Designing a minibinder against a VOC domain-containing protein from Rhodospirillales

The target is a VOC domain-containing protein from Rhodospirillales, or possibly one domain of it.

Target sequence: MMRIGFLPSDFNPMILMLGEAEDCRALGGVLRQFARDGRDVALRDLGFCRAAGVDMVLTAAPGPAGVHPSGDHRFIWRVPPDLAAQFADRLDDLAEPGRVAGSEALDCDTADGIAVKVSRGEYTDDFLRAD

Starting minibinder: NRDRRRFREYVEDYEILREKRDEFTGRERRIFREFGRLLNEYERTGSRRTLRDIMIIVIFFHDLL

Here is the predicted structure of the unmutated complex.
Amino acid sequence: MMRIGFLPSDFNPMILMLGEAEDCRALGGVLRQFARDGRDVALRDLGFCRAAGVDMVLTAAPGPAGVHPSGDHRFIWRVPPDLAAQFADRLDDLAEPGRVAGSEALDCDTADGIAVKVSRGEYTDDFLRAD
Amino acid sequence: NRDRRRFREYVEDYEILREKRDEFTGRERRIFREFGRLLNEYERTGSRRTLRDIMIIVIFFHDLL
């Protein structure tokens, strides 16, 4: 189960995703298919995702790349197709059987975007909790 | 106190990242500057909100640590 949380911060807000190897592979598959067809993906519709309080849509629609707020607990994740394929490759690497732990950034490296980090074996769900 | 132990660990993380700063992107340099500012702020205030903001920076940089 890929568990997704938003970590609010005045200067470095973050979408943090915590999963096992199979979750990383599943998300990589979603991003690779998105790179091919450009069809929007609501993460809440993915059976392997649990995103309490985070309603995020992966899209190829025009606009600033990266994760941006779009409403109360709602986010747009704009990813160019070439970068989506690269993100899929990073997630496959993170899922390698020889790895026990690690993380990958899925940032579009924009000044304004919310950071995205996927992690395996490094953090507990306590890190997703708002204080 | 657990918060002070976490703070000391974050100071160590800061020093590790400082050795790598020549390789930072513009975004990484900006966030690293805020890391330093927040460490000083926590030293002055003991604010748990400040400590949480530091934690988020450490997560952001984790793959370099």

Every structure and binding outcome here is a computational prediction, and none comes from an assay.

Trial 1 makes R27K in the starting design, our first reference (the best design so far). Arg27, in the binder's second helix, hydrogen bonds to the backbone of target Gly113. As far as predicted binding goes, R27K is neutral, and the reference stays. Lys27 only grazes target Thr110 and Gly113. Elsewhere, hydrogen bonds form to target Ser103 and Lys117 while packing on target Ala115 is lost, so gains and losses may cancel.

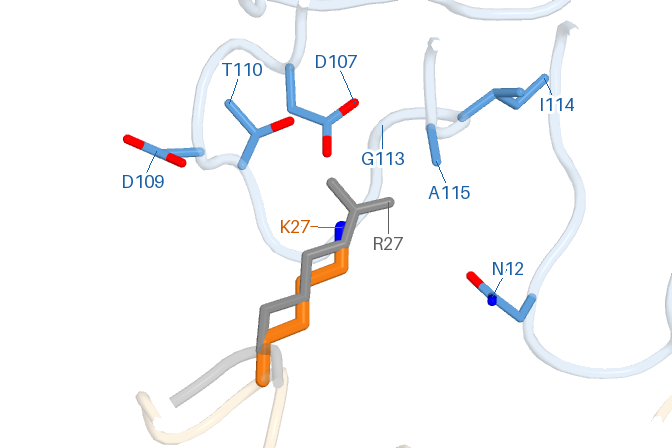
R27K near target Thr110 and Gly113, with the old side chain gray, the new one orange and target residues blue. Throughout, dashed lines are the polar contacts of just the one model drawn; only those that persist from model to model count as bonds in the text.

Trial 2 makes H62D in the third helix, where His62 hydrogen bonds to and rests against target Glu122 and Tyr123. With this substitution, binding is predicted to be better, and the variant becomes the reference. Asp62 forms a salt bridge with target Lys117 and hydrogen bonds to target Ser103 and Tyr123. These partners suit a carboxylate, and probably outweigh repulsion from the nearby target Glu122.

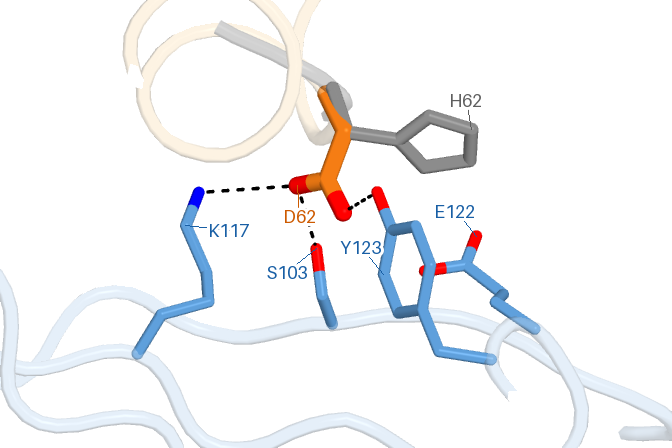
H62D among target Ser103, Lys117, Glu122 and Tyr123.

Trial 3 makes F60Q. The ring of Phe60 lies against target Met14 and Ala115, and its backbone hydrogen bonds to target Lys117. The variant is modelled as a worse binder than the reference and is dropped. Gln60 keeps those contacts and adds a hydrogen bond to the backbone of target Asn12, but binder Leu38 leaves target Phe11. In this background, the added bond apparently does not repay the loss of nonpolar packing.

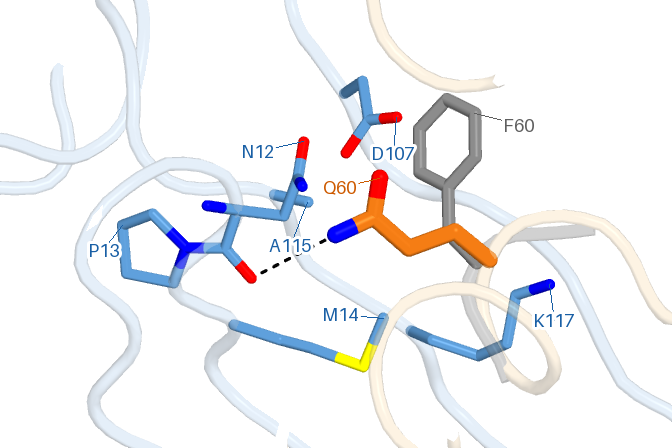
F60Q beside target Asn12, Met14, Ala115 and Lys117.

Trial 4 makes I31V/I56P. Binder Ile31 touches target Asn12, while binder Ile56 sits against target Leu7, Asn12 and Met14. The variant's computed binding underperforms the reference, so both isoleucines stay. No reliable bound arrangement emerges. Proline lacks the backbone amide hydrogen that a helix uses, making distortion of the third helix plausible, although the shorter Val31 may also contribute.

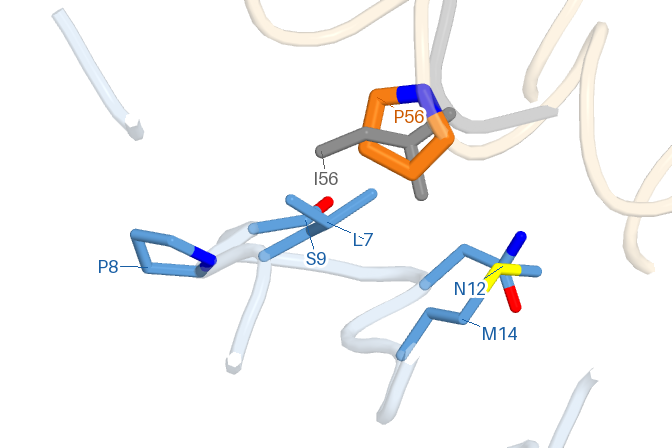
I56P near target Leu7, Asn12 and Met14.

Trial 5 makes R27K/R52Y. Binder Arg27 bonds to the backbone of target Gly113, and binder Arg52 bonds to the backbone of target Arg129 while leaning on target Ala130. For predicted binding, the pair is neutral and is not adopted. Lys27 finds the backbone of target Thr110, and Tyr52 keeps the packing without the hydrogen bond. Neither arginine seems indispensable when another large side chain replaces it.

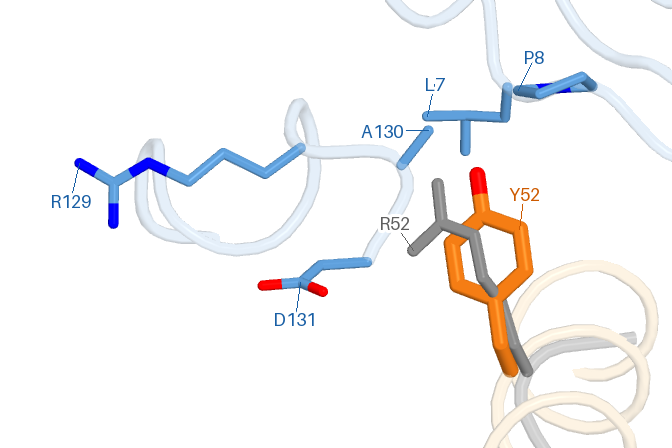
R52Y near target Arg129, Ala130 and Asp131.

Trial 6 makes R52W/I57Q/I59F, all in the third helix. Arg52 contacts target Arg129 and Ala130, and Ile57 touches target Asn12. Ile59 nestles among target Met14, Leu16 and Tyr123, with its backbone bonded to target Lys117. If these substitutions are made, binding is expected to be poorer, and they are discarded. The variant cannot be placed on the target with confidence. Larger rings might crowd the interface, but their effects cannot be separated from that of the polar Gln57.

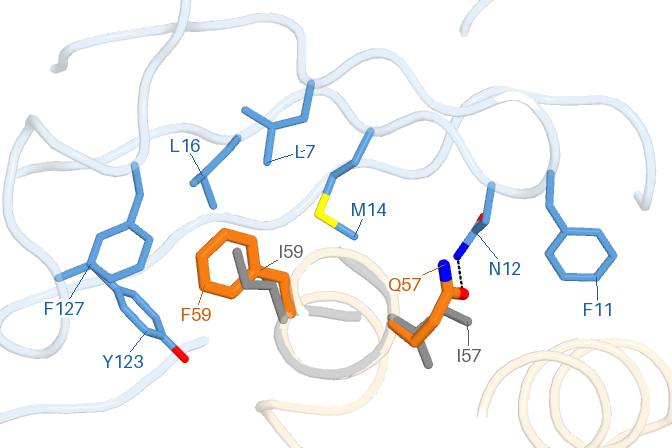
I59F and I57Q with target Asn12, Met14, Leu16 and Tyr123.

Trial 7 makes R30K/I56V/I59L. Binder Arg30 just brushes target Ala111, while binder Ile56 and Ile59 together cover target Leu7, Asn12, Met14, Leu16 and Tyr123. The variant is predicted to be a worse binder than the reference, which stands. Its position on the target is uncertain, so there are no new contacts to read. Each substitution preserves chemical class, suggesting that side-chain shape matters at one or more of these positions.

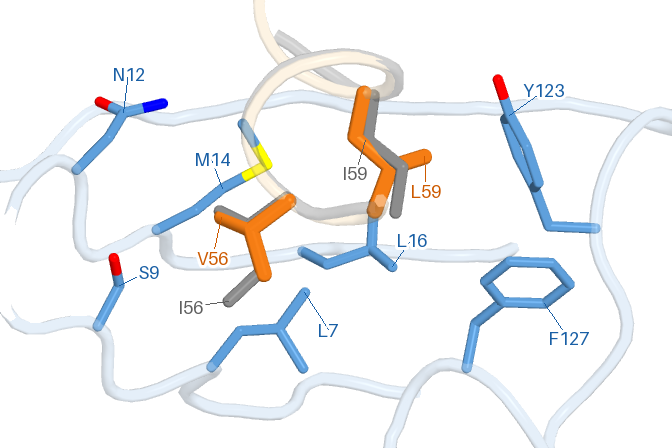
I59L and I56V with target Leu7, Met14, Leu16 and Tyr123.

Trial 8 makes R37Y/G46K. Neither Arg37, in the second helix, nor Gly46, in the following loop, has a lasting contact with the target. The variant's modelled binding outperforms the reference, and both substitutions are carried forward. Tyr37 settles against target Phe11, and binder Arg52 gains a hydrogen bond to the backbone of target Ala130. Aromatic packing is an appealing explanation, but Lys46, although it has no steady partner on the target, could help through charge or loop conformation.

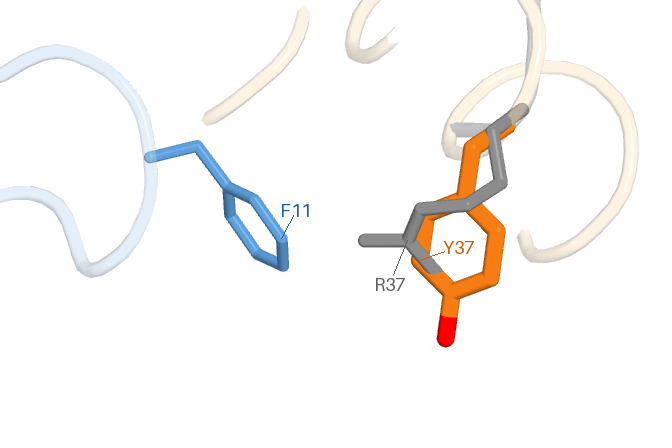
R37Y beside target Phe11.

Trial 9 makes R49Y. Arg49, early in the third helix, forms a salt bridge with target Asp10. In terms of computed binding, R49Y is neutral, so the arginine remains. Tyr49 makes no persistent contact with the target. The salt bridge may therefore be worth little, as often happens when water competes for both charges.

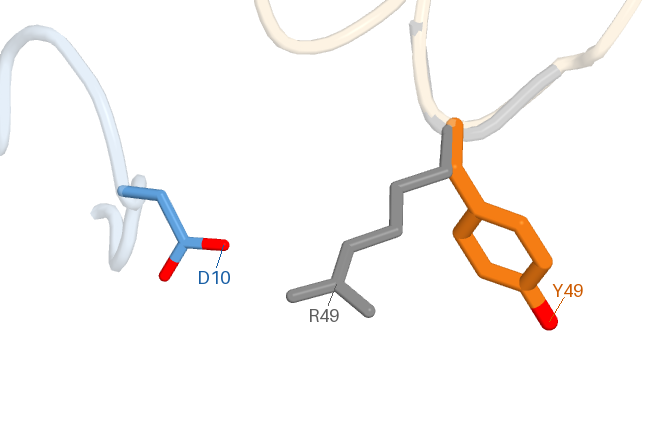
R49Y beside target Asp10.

Trial 10 makes R27G. In the current reference, Arg27 bonds to the backbone of target Gly113 and lies against target Ala115. With glycine here, binding is predicted to be poorer, and the substitution is rejected. Gly27 does not engage the target, and binder Arg52 loses its packing on target Ala130. Since lysine is tolerated, this position may need a long or positive side chain, or simply one that supports a helix better than glycine.

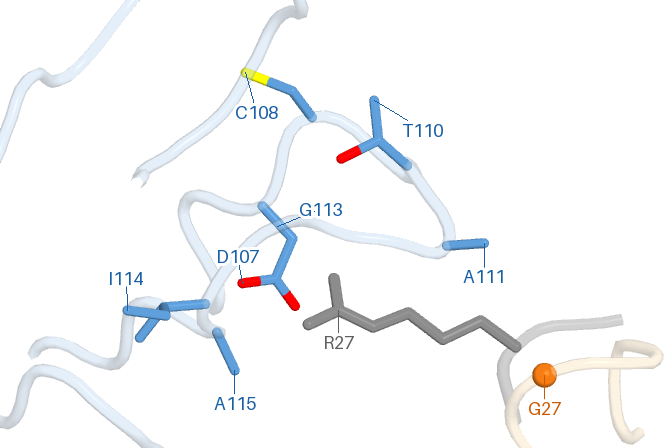
R27G near target Thr110, Gly113 and Ala115.

Trial 11 makes I31Y/D62Y/D63Q. Binder Ile31 touches target Asn12, both aspartates pair with target Lys117, and Asp62 also hydrogen bonds to target Ser103 and Tyr123. The variant is modelled as a far worse binder than the reference and is set aside. It yields no dependable complex. Removing both negative partners of target Lys117 is a likely cause, though the bulk of the new tyrosines could also matter.

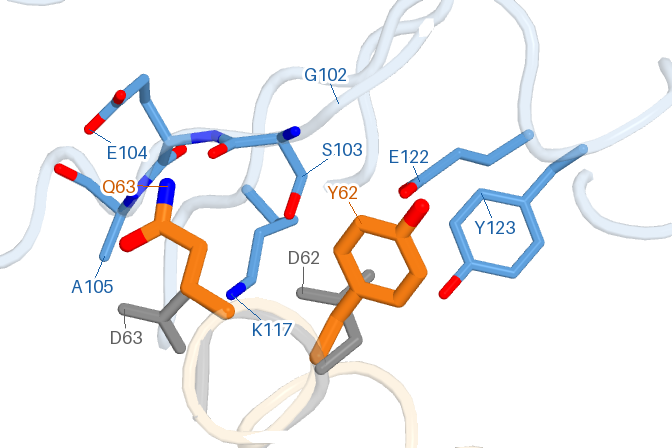
D62Y and D63Q, laid onto the earlier design's pose, near target Ser103, Lys117, Glu122 and Tyr123.

Trial 12 makes E34N/F60Q. Binder Glu34 rests on target Phe11, and binder Phe60 now lies against target Asn12, Met14 and Ala115. The variant's predicted binding parallels the reference, which is retained. Asn34 stays on target Phe11, Gln60 stays on target Met14 and Ala115, and both hydrogen bond to target Asn12, against which binder Ile57 also packs. Recall that F60Q alone is unfavorable in trial 3. Asn34 may compensate, but the reference has also acquired R37Y/G46K, so the source of the tolerance is unresolved.

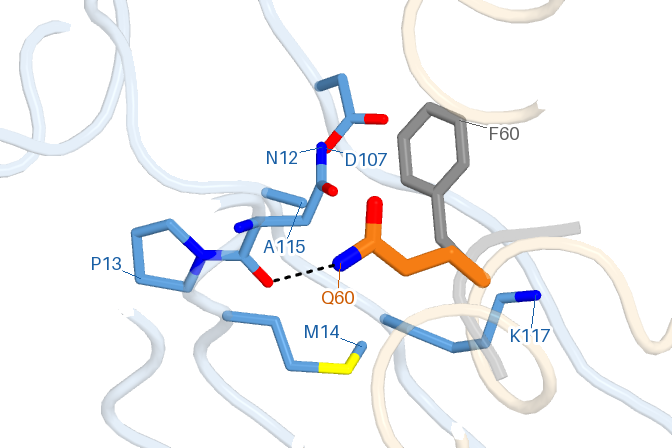
F60Q with target Asn12, Met14, Ala115 and Lys117.

Trial 13 makes N1S/R27K/R49K. The binder's terminal Asn1 has no regular target partner, Arg27 contacts target Gly113 and Ala115, and Arg49 pairs with target Asp10. As far as predicted binding goes, the combination is beneficial, and it becomes the reference. Ser1 remains unengaged, Lys27 only skims target Thr110 and Gly113, and Lys49 preserves the salt bridge. These contacts do not explain the gain.

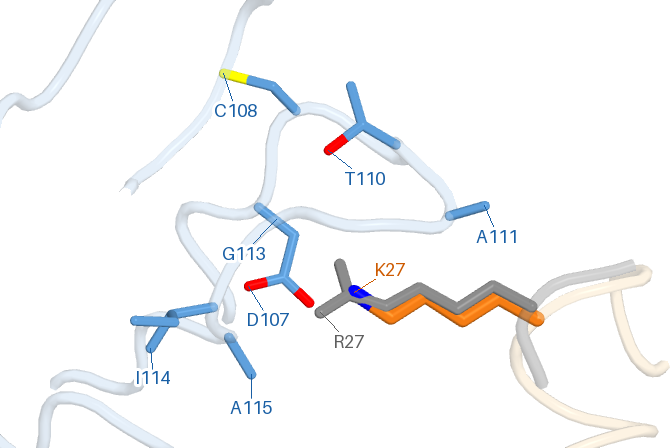
R27K with target Thr110, Gly113 and Ala115.

Trial 14 makes R30I. In this reference, Arg30 reaches from the second helix to hydrogen bond with the backbone of target Phe11. If R30I is made, binding is expected to be poorer, so the arginine stays. Ile30 has no sustained contact with the target, and binder Tyr37 comes off target Phe11. An isoleucine side chain cannot donate a hydrogen bond, and losing that link may loosen the packing around the target's ring.

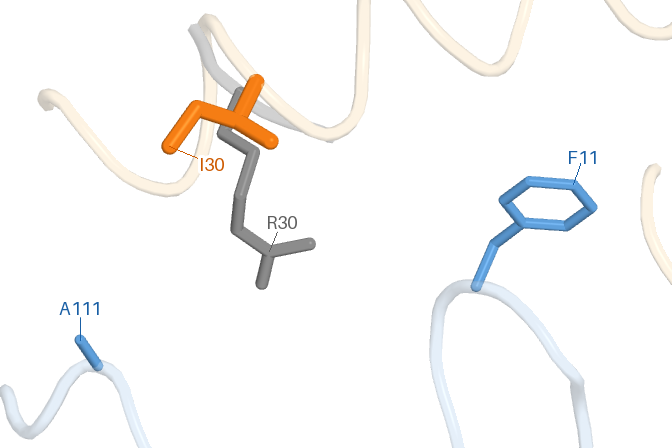
R30I near target Phe11 and Ala111.

Trial 15 makes E34D/F35M. Binder Glu34 lies on target Phe11, while its neighbor Phe35 has no consistent target contact. The variant is computed to be a better binder than the reference and replaces it. Asp34 still touches target Phe11, Met35 stays out of contact, and binder Asp62 loses its packing on target Tyr123. The contacts offer no clear reason for the improvement, though either substitution might adjust how the second helix sits.

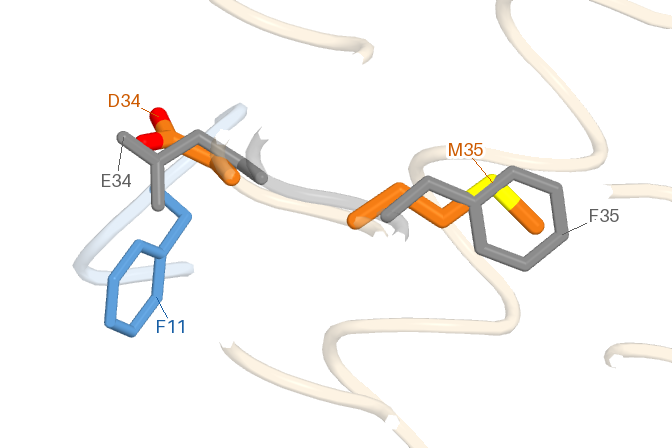
E34D and F35M with target Phe11.

Trial 16 makes M55F/I56L. In the third helix, Met55 rests against target Phe127 and Ile56 against target Leu7. The variant's predicted binding underperforms the reference by a wide margin, and it is dropped. Phe55 reaches target Tyr123 as well as Phe127, while Leu56 keeps target Leu7 and bonds through its backbone to target Asn12. Binder Ile59 gains packing on target Lys117, but binder Ile31 and Phe60 part from target Asn12 and Met14, respectively. Extra bulk or altered branching may shift the helices and spoil the wider fit.

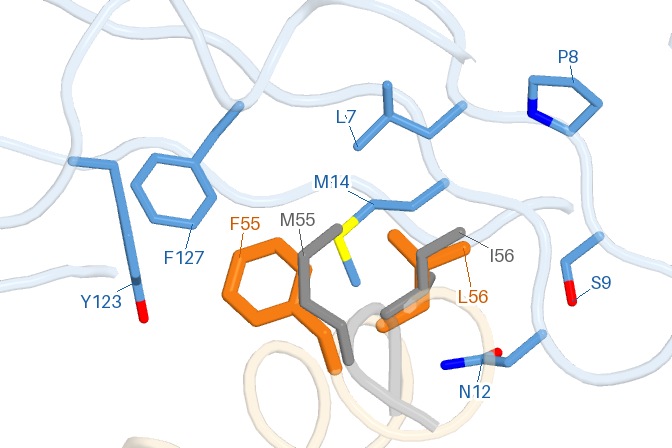
I56L and M55F with target Leu7, Asn12, Tyr123 and Phe127.

The best design overall is the reference from trial 15. It carries N1S/R27K/E34D/F35M/R37Y/G46K/R49K/H62D, has a confidently modelled interface, and is predicted to bind far better than the starting design.

Final minibinder: SRDRRRFREYVEDYEILREKRDEFTGKERRIFRDMGYLLNEYERTKSRKTLRDIMIIVIFFDDLL

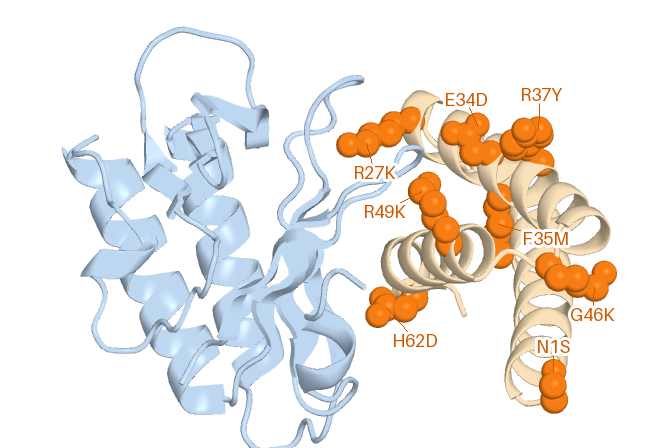
The whole final complex, with the target pale blue, the binder pale orange and the side chains that differ from the start as orange spheres.

The predictions favor a binder whose third helix presents a closely fitting nonpolar face: Met55 on target Phe127, Ile56 on target Leu7, Ile59 on target Met14 and Tyr123, and Phe60 on target Met14 and Ala115. Beside this face they favor aspartates at binder positions 62 and 63, which pair with target Lys117 and hydrogen bond to target Ser103. Asp62 has the clearest support, since its benefit appears in a single substitution.

On the second helix, the favored arrangement surrounds target Phe11 with binder Asp34, Tyr37 and Leu38, holds its backbone with binder Arg30, and places binder Ile31 against target Asn12. The binder's other basic positions are more forgiving: 27 accepts arginine or lysine, 49 accepts either of those or tyrosine, and 52 accepts tyrosine alongside Lys27.

The predictions argue against glycine at binder position 27, isoleucine at 30, and glutamine at 60 as a lone change. They also disfavor every tested combination that reshapes binder positions 31, 55, 56 or 59, even conservatively, or removes the acidic pair at 62 and 63, although those trials do not single out the substitution responsible.